The starting design is a 76-residue minibinder that lays two helices against an HPt domain-containing protein from Geoalkalibacter.

Target: MSSNTLPPPVDLTDLIEDLGSQKSVISSLIEQFNIDCPRYVRTLNEAICQKDGAKIEKTAHSMKSLLGIFQALQAYALAEEVEQRGRENKFEGIDALAVELNQEVERVQTYLARF

Starting design: SEEKADELFDVLQKLKKIFAKAHGGPIPIEITREEEEGGFEFTVYADPEFESFYNILQLVISAFEAREREEEEAAQ

The predicted pose of the binder on its target:
Amino acid sequence: MSSNTLPPPVDLTDLIEDLGSQKSVISSLIEQFNIDCPRYVRTLNEAICQKDGAKIEKTAHSMKSLLGIFQALQAYALAEEVEQRGRENKFEGIDALAVELNQEVERVQTYLARF
Amino acid sequence: SEEKADELFDVLQKLKKIFAKAHGGPIPIEITREEEEGGFEFTVYADPEFESFYNILQLVISAFEAREREEEEAAQ
Repeated sequence: MSSNTLPPPVDLTDLIEDLGSQKSVISSLIEQFNIDCPRYVRTLNEAICQKDGAKIEKTAHSMKSLLGIFQALQAYALAEEVEQRGRENKFEGIDALAVELNQEVERVQTYLARF
Repeated sequence: SEEKADELFDVLQKLKKIFAKAHGGPIPIEITREEEEGGFEFTVYADPEFESFYNILQLVISAFEAREREEEEAAQ
């Protein structure tokens, strides 16, 4: 049941309701997401390598803010877990968690490319 | 034009509300509109931790300005 019925990576209902007549605005949101999220993933990977908990927390927090715009709840939850581990300086298993987060962010980007 | 400036300002305010919801609380971003020769200038003030939101607002402003230039050129 799990992989065959994955929920959509985003929920655009509120965004379209609020901004649906402003196609260029929605495009700008998506454009900035595609610029910033790869940069945040690189920064996060570097911070994990350095075991810099504060930088992990800050970077994951920034990712959550962008993901929240699109209500990307699965990616958001993963980023929230990474943020908490950074806050607590708990690095066991964080590499695998970061890989999951990156995969879900890519799913978000692929979905938004259709818009 | 003043109508286009009003439209842009309304969009920027809507974006601030969207950003506040995404952030989980109020965001200290200020947007001002000034009358300038030939139109209006919009200025965005934000702390560095809100860089992504700041960049989105600037990108939206630029997109509106580009759309206005294209409409003016098409009307010539």

Every structure and binding outcome here is a prediction drawn from a modeled interface, and none is measured.

On the binder's first helix, Leu15, Ile18 and Phe19 cover a hydrophobic patch formed by target Leu15, Leu19, Val25, Leu29 and Ile69. Its second helix adds Phe53, Ile56 and Val60, with Ser52 making hydrogen bonds nearby. Each design below alters the parent sequence, meaning the best so far. Residues belong to the binder unless marked as the target's.

Ile18 rests on target Leu15 and Leu19, and Ala22 on target Gly68 and Ile69. Ile18Met with Ala22Trp: keep or toss, on predicted binding?

Result: Toss; predicted binding worsens sharply. No reliable placement emerges for the binder. Tryptophan may be too bulky where alanine sat close to a glycine, though the methionine could also contribute.

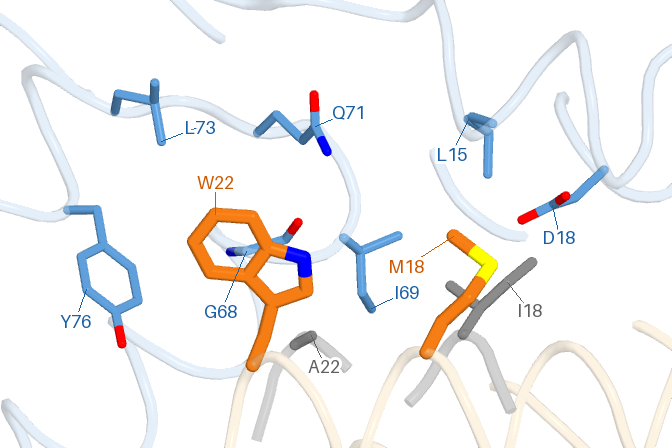
Ala22Trp and Ile18Met near target Leu15, Gly68, Ile69 and Tyr76, with old side chains gray, new ones orange and target residues blue. In every panel, a dashed line is a polar contact in that particular model; the description keeps to bonds found in a majority of the models.

Leu15 lies against target Val25 and Leu29, while Glu51 grazes target Arg39. Is the binder predicted to bind better with Leu15Ser and Glu51Leu?

Result: No, far worse. The modeled pose is again too uncertain to read. A small polar serine probably covers the hydrophobic patch poorly.

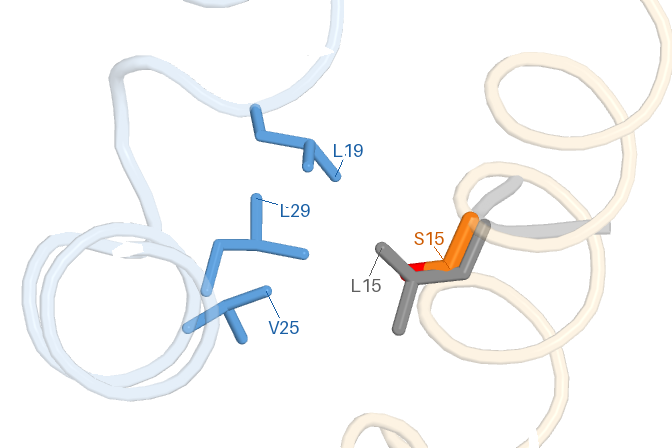
Leu15Ser beside target Leu19, Val25 and Leu29.

Ala22 meets target Gly68 and Ile69, and Phe53 meets target Ser65 and Ile69. Is the variant with Ala22Tyr and Phe53His expected to bind more tightly than the parent sequence?

Result: No; predicted binding is much weaker. Tyr22 reaches target Gln71 and Tyr76, but both positions lose target Ile69, and the first helix gives up other hydrophobic contacts. The new contacts apparently cannot replace that nonpolar coverage.

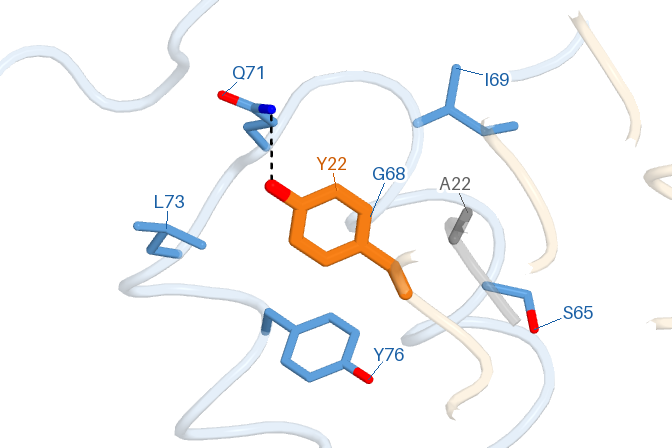
Ala22Tyr among target Gly68, Ile69, Gln71 and Tyr76.

Phe19 touches target Leu29 and Ile69, while Ala63 has no lasting contact. Would you expect Phe19Tyr with Ala63Val to loosen the binder's hold?

Result: No, the predicted hold tightens greatly, and this becomes the parent sequence. The binder shifts, bringing Tyr19 onto target Ser65 and Gly68, Val63 onto target Ser24, and Lys14 to target Asp18. Tyrosine's hydroxyl may favor this more polar setting, while valine may fill space that alanine leaves empty.

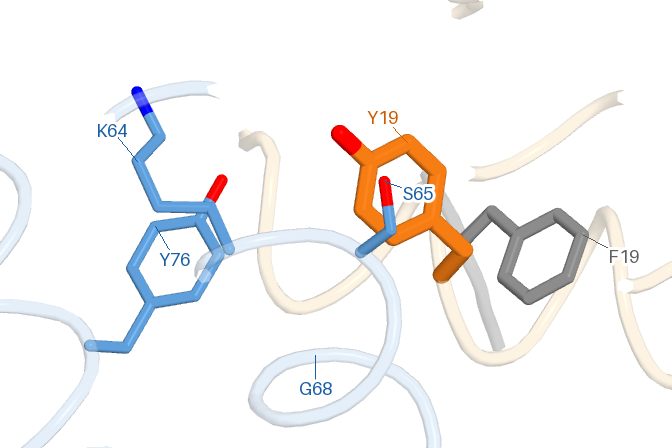
Phe19Tyr near target Lys64, Ser65, Gly68 and Tyr76, with the old binder laid onto the new pose.

Tyr19 now lies over target Ser65 and Gly68, and Ala75 makes no regular contact. Which direction does predicted binding move with Tyr19Met and Ala75Glu?

Result: Steeply downward. Met19 only brushes target Ile69, and Ser52 and Phe53 lose hydrogen bonds to the target. Since Glu75 stays clear of the interface, losing the flat aromatic ring is the likelier cause.

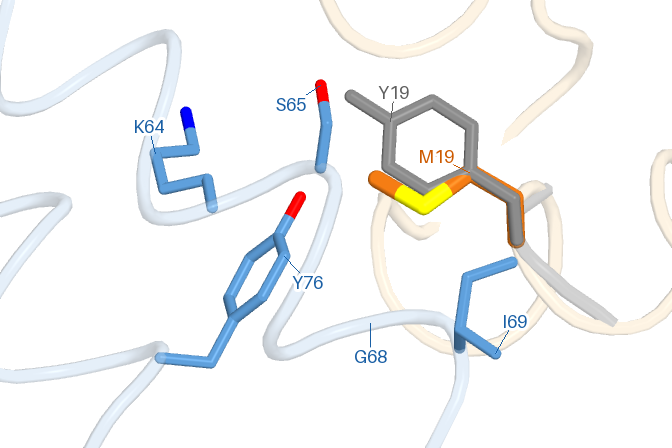
Tyr19Met near target Ser65, Gly68 and Ile69.

Ile18 contacts target Asp14, Leu15, Ile69 and Gln71, while Ala22 faces target Gly68 and Tyr76. Ile18Thr with Ala22Phe: keep or toss, going by the model?

Result: Toss; predicted binding falls a long way. Phe22 adds target Gln71 and Leu73, but Thr18 retains only target Gln71. Threonine may be too short here, and the ring may disturb the fit.

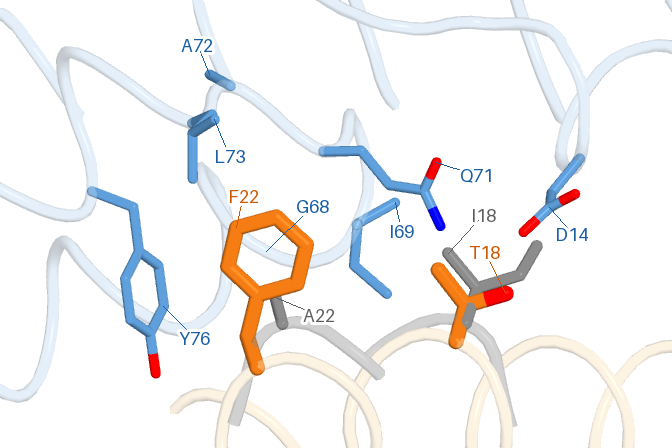
Ile18Thr and Ala22Phe with target Asp14, Ile69, Gln71, Leu73 and Tyr76.

Lys14 touches target Asp18 and Leu19, hydrogen-bonding to the aspartate's backbone, and Phe53 covers target Ser65 and Ile69. Does the modeled binder bind better with Lys14Glu and Phe53Leu?

Result: No, about the same in the prediction, so the parent sequence stays. Glu14 brings a like charge near target Asp18, and Leu53 keeps only its backbone hydrogen bond to target Ser65. The contacts do not explain why this costs so little.

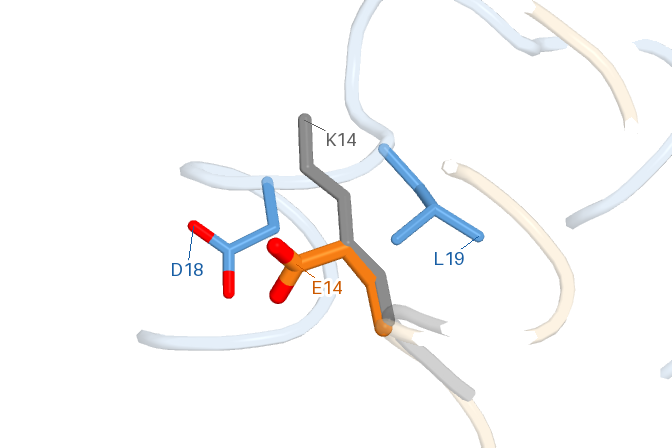
Lys14Glu beside target Asp18 and Leu19.

Leu15 now leans on target Leu19, and Phe64 on target Val25. Is the variant with Leu15Ala and Phe64Tyr predicted to bind more tightly than the parent sequence?

Result: No; predicted binding is weaker. Ala15 scarcely reaches target Leu19 and Ile69, and Tyr64 contacts target Gln22 instead. Shortening position 15 probably leaves the hydrophobic patch underfilled.

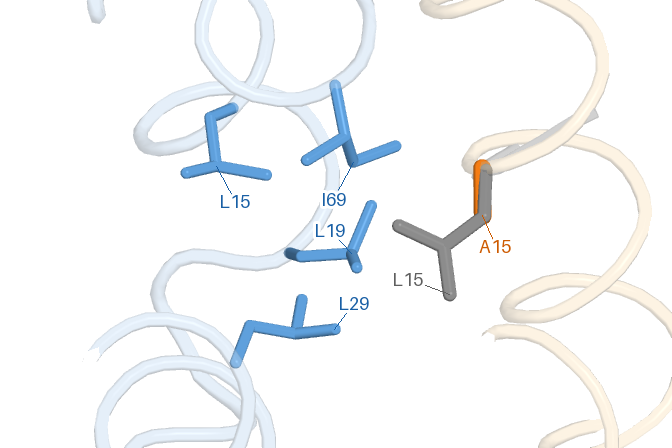
Leu15Ala facing target Leu15, Leu19, Leu29 and Ile69.

His23 skims target Tyr76, and Ser52 hydrogen-bonds to target Ser62 and Ser65. Would you expect His23Tyr with Ser52Thr to loosen the hold?

Result: No, the predicted hold is essentially unchanged, and neither substitution is kept. Tyr23 remains marginal, while Thr52 hydrogen-bonds to target Tyr40 and Ser62. Retaining a small hydroxyl side chain probably suits this polar spot.

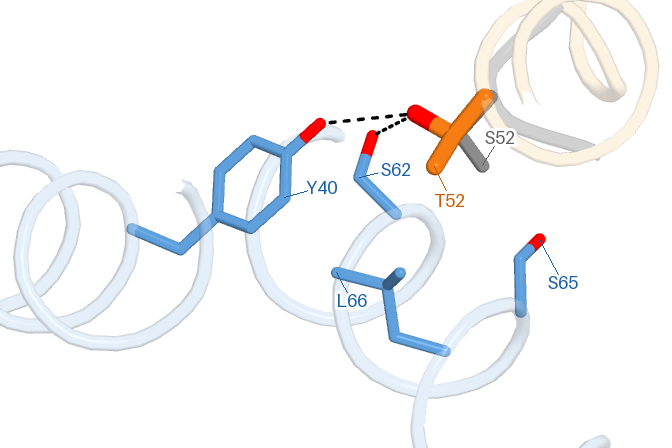
Ser52Thr among target Tyr40, Ser62, Ser65 and Leu66.

Ala22 sits against target Gly68 and Tyr76, and Phe64 against target Val25. Which way does computed binding move with Ala22Ile and Phe64Ala?

Result: Downward. Ile22 gains target Gln71 and Leu73, but Ala64 loses touch with the target, and hydrogen bonds elsewhere disappear. Either substitution could be responsible, although enlarging position 22 once more accompanies a loss.

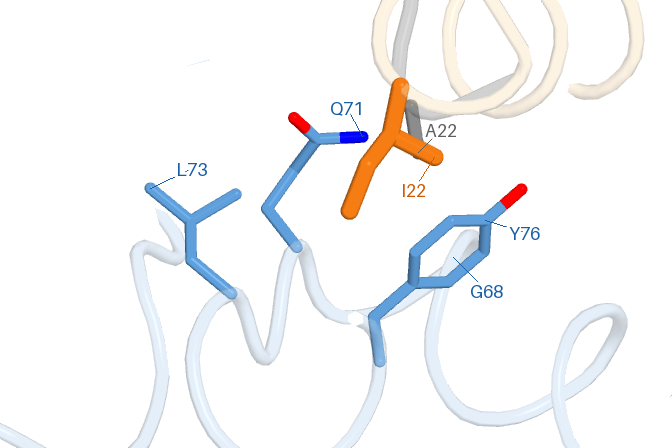
Ala22Ile near target Gly68, Gln71, Leu73 and Tyr76.

Leu15 contacts target Leu19, and Lys21 forms a salt bridge with target Asp14. Leu15Met with Lys21Arg: keep or toss, on predicted binding?

Result: Either. Predicted binding barely changes, and the parent sequence stands. Met15 reaches target Leu29 and Ile69, and Arg21 preserves the salt bridge. Unlike serine or alanine, methionine seems to supply enough nonpolar bulk.

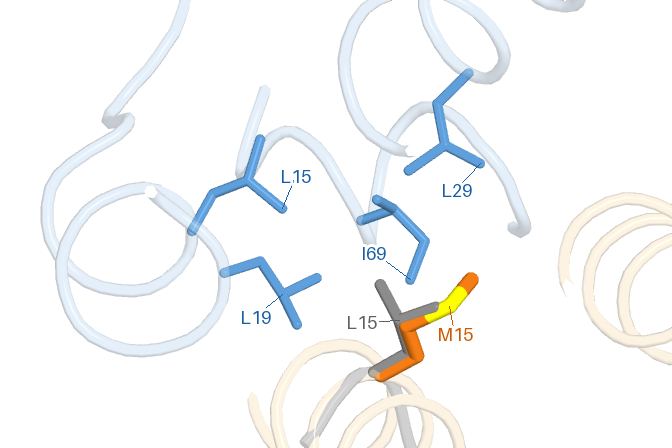
Leu15Met with target Leu15, Leu19, Leu29 and Ile69.

Val11 touches target Leu19 and Gln22, while Arg67 hydrogen-bonds to target Gln22 and Ser24. Is the binder expected to bind better with Val11Tyr and Arg67Ser?

Result: No, predicted binding is far worse. Tyr11 adds a hydrogen bond to target Ser21, but Ser67 is nearly out of reach of its partners, and Glu7 and Lys14 lose hydrogen bonds. Arginine's length may matter, or tyrosine may unsettle the first helix.

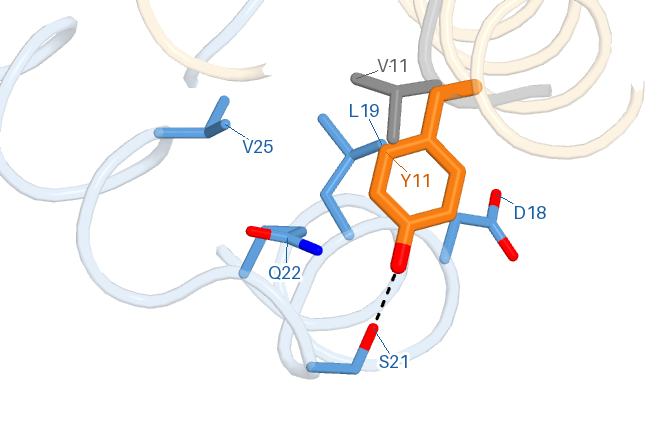
Val11Tyr near target Leu19, Ser21 and Gln22.

Glu7 hydrogen-bonds to target Gln22, and Phe64 rests on target Val25. Does the modeled variant with Glu7Asp and Phe64Tyr bind more tightly than the parent sequence?

Result: No, predicted binding is essentially level, so neither is carried forward. Asp7 keeps the hydrogen bond, and Tyr64 holds target Val25 while also bonding to target Gln22. This tolerance suggests that Leu15Ala caused the earlier loss when paired with Phe64Tyr.

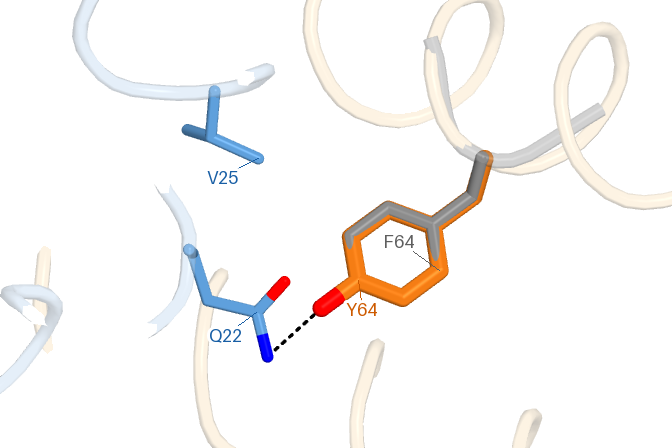
Phe64Tyr beside target Gln22 and Val25.

Ile18 spans target Asp14, Leu15, Ile69 and Gln71, and His23 lightly touches target Tyr76. Would you expect Ile18Trp with His23Ser to loosen the hold?

Result: Yes, the predicted hold loosens. Trp18 trades target Ile69 for target Asp18 and Leu19, while Leu15 loses target Leu19. Ser23 stays peripheral, so the large ring is the likelier cause, perhaps by crowding its neighbor.

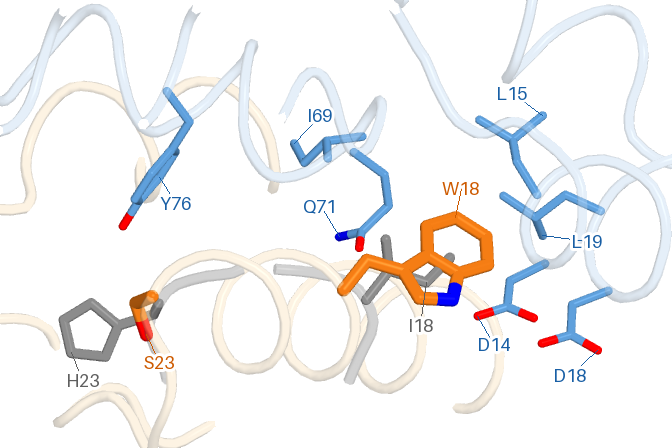
Ile18Trp and His23Ser with target Asp14, Asp18, Leu19, Ile69 and Tyr76.

Leu59 lies along target Gln32, and Arg67 bonds to target Gln22 and Ser24. Where does predicted binding go with Leu59Arg and Arg67Glu?

Result: Far downward. Arg59 gains a salt bridge with target Glu31 and a hydrogen bond to target Ser28, but Glu67 holds only target Ser24. Ser52 and Ile56 also lose contacts, suggesting that the second helix sits less well.

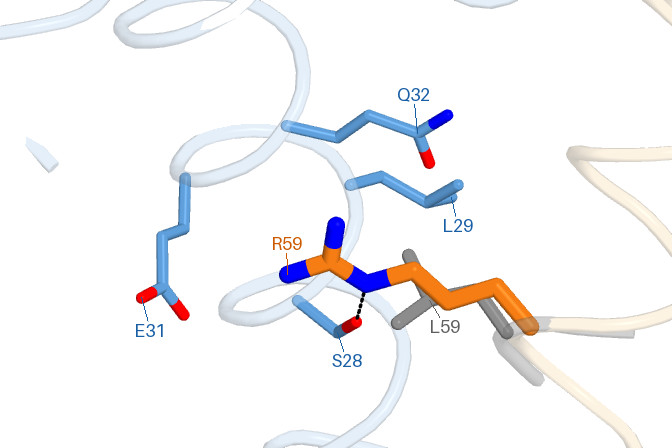
Leu59Arg near target Ser28, Leu29, Glu31 and Gln32.

Phe53 covers target Ser65 and Ile69, and Val63 meets target Ser24. Phe53Trp with Val63Gln: keep or toss, by the prediction?

Result: Toss; predicted binding worsens greatly. Trp53 keeps both partners but loses the backbone hydrogen bond to target Ser65. Gln63 leaves target Ser24 to bond with target Ser28. Both larger side chains may impair the close fit.

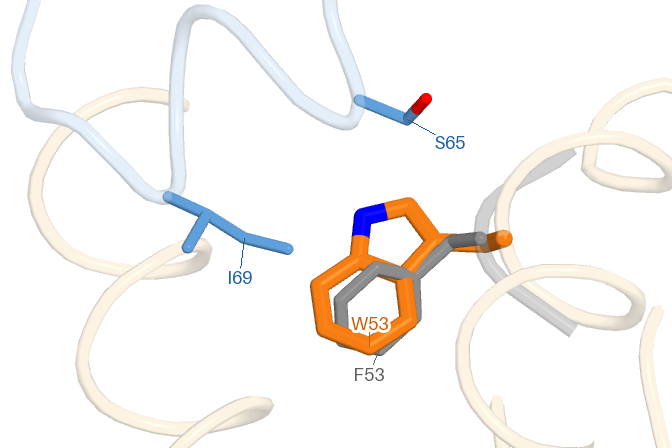
Phe53Trp against target Ser65 and Ile69.

Tyr19 rests on target Ser65 and Gly68, and Val63 on target Ser24. Does the binder bind better in the model with Tyr19Phe and Val63Gln?

Result: No, predicted binding is worse. Gln63 again bonds to target Ser28, and the pose shifts, with Phe19 back on target Ile69 and Leu15 back on target Val25 and Leu29. This resembles the starting arrangement, suggesting that Tyr19, Val63 or both sustain the newer one.

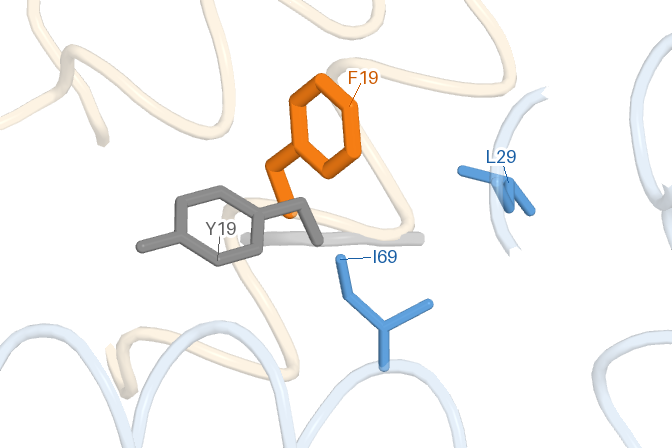
Tyr19Phe near target Leu29 and Ile69, with the old binder laid onto the new pose.

Phe9 has no persistent target contact, while Ile18 touches target Asp14, Leu15, Ile69 and Gln71. Is the variant with Phe9Tyr and Ile18Arg predicted to bind more tightly than the parent sequence?

Result: Yes, predicted binding is tighter, and both substitutions are kept. Arg18 forms salt bridges with target Asp14 and Asp18, still lies against target Leu15 and Ile69, and hydrogen-bonds to the latter's backbone. Its nonpolar stem and charged tip appear to suit a hydrophobic patch with an acidic rim. Tyr9 stays off the interface, so arginine is the probable source of the gain, though it is not tested alone.

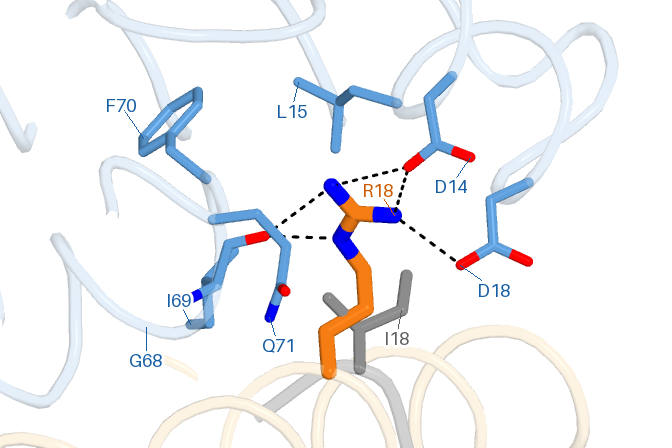
Ile18Arg among target Asp14, Leu15, Asp18, Ile69 and Gln71.

This design is the best overall. It carries Phe9Tyr, Ile18Arg, Phe19Tyr and Ala63Val, has a confidently modeled interface, and is predicted to bind far better than the start.

Final design: SEEKADELYDVLQKLKKRYAKAHGGPIPIEITREEEEGGFEFTVYADPEFESFYNILQLVISVFEAREREEEEAAQ

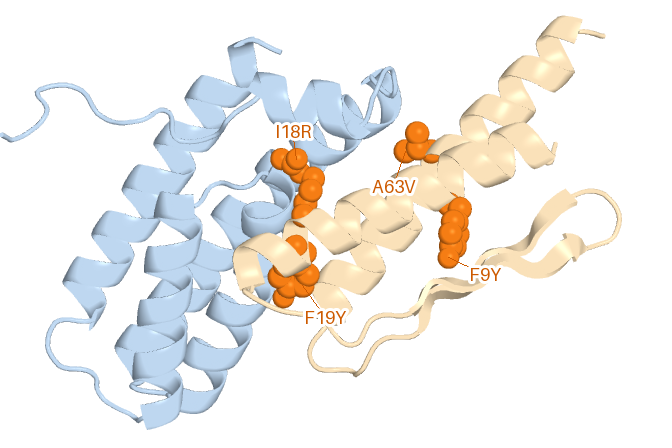
The final complex, with the target pale blue, the binder pale orange and side chains that differ from the start as orange spheres.

Because substitutions come in pairs, preferences at single positions are inferences. On the binder's first helix, the predictions favor leucine or methionine at 15 for the hydrophobic patch, arginine at 18 to reach target Asp14 and Asp18, tyrosine at 19 over target Ser65, and a small alanine at 22 against target Gly68. On the second, they favor serine or threonine at 52, phenylalanine or leucine at 53, compact valine at 63, an aromatic ring at 64, and arginine at 67 for target Gln22 and Ser24. Ile56, Leu59 and Val60 complete the nonpolar face.

The predictions disfavor designs that shrink position 15, enlarge 22, put tryptophan at 18 or 53, or replace Tyr19, Val63 or Arg67. New hydrogen bonds and salt bridges appear to help only when the existing close fit survives.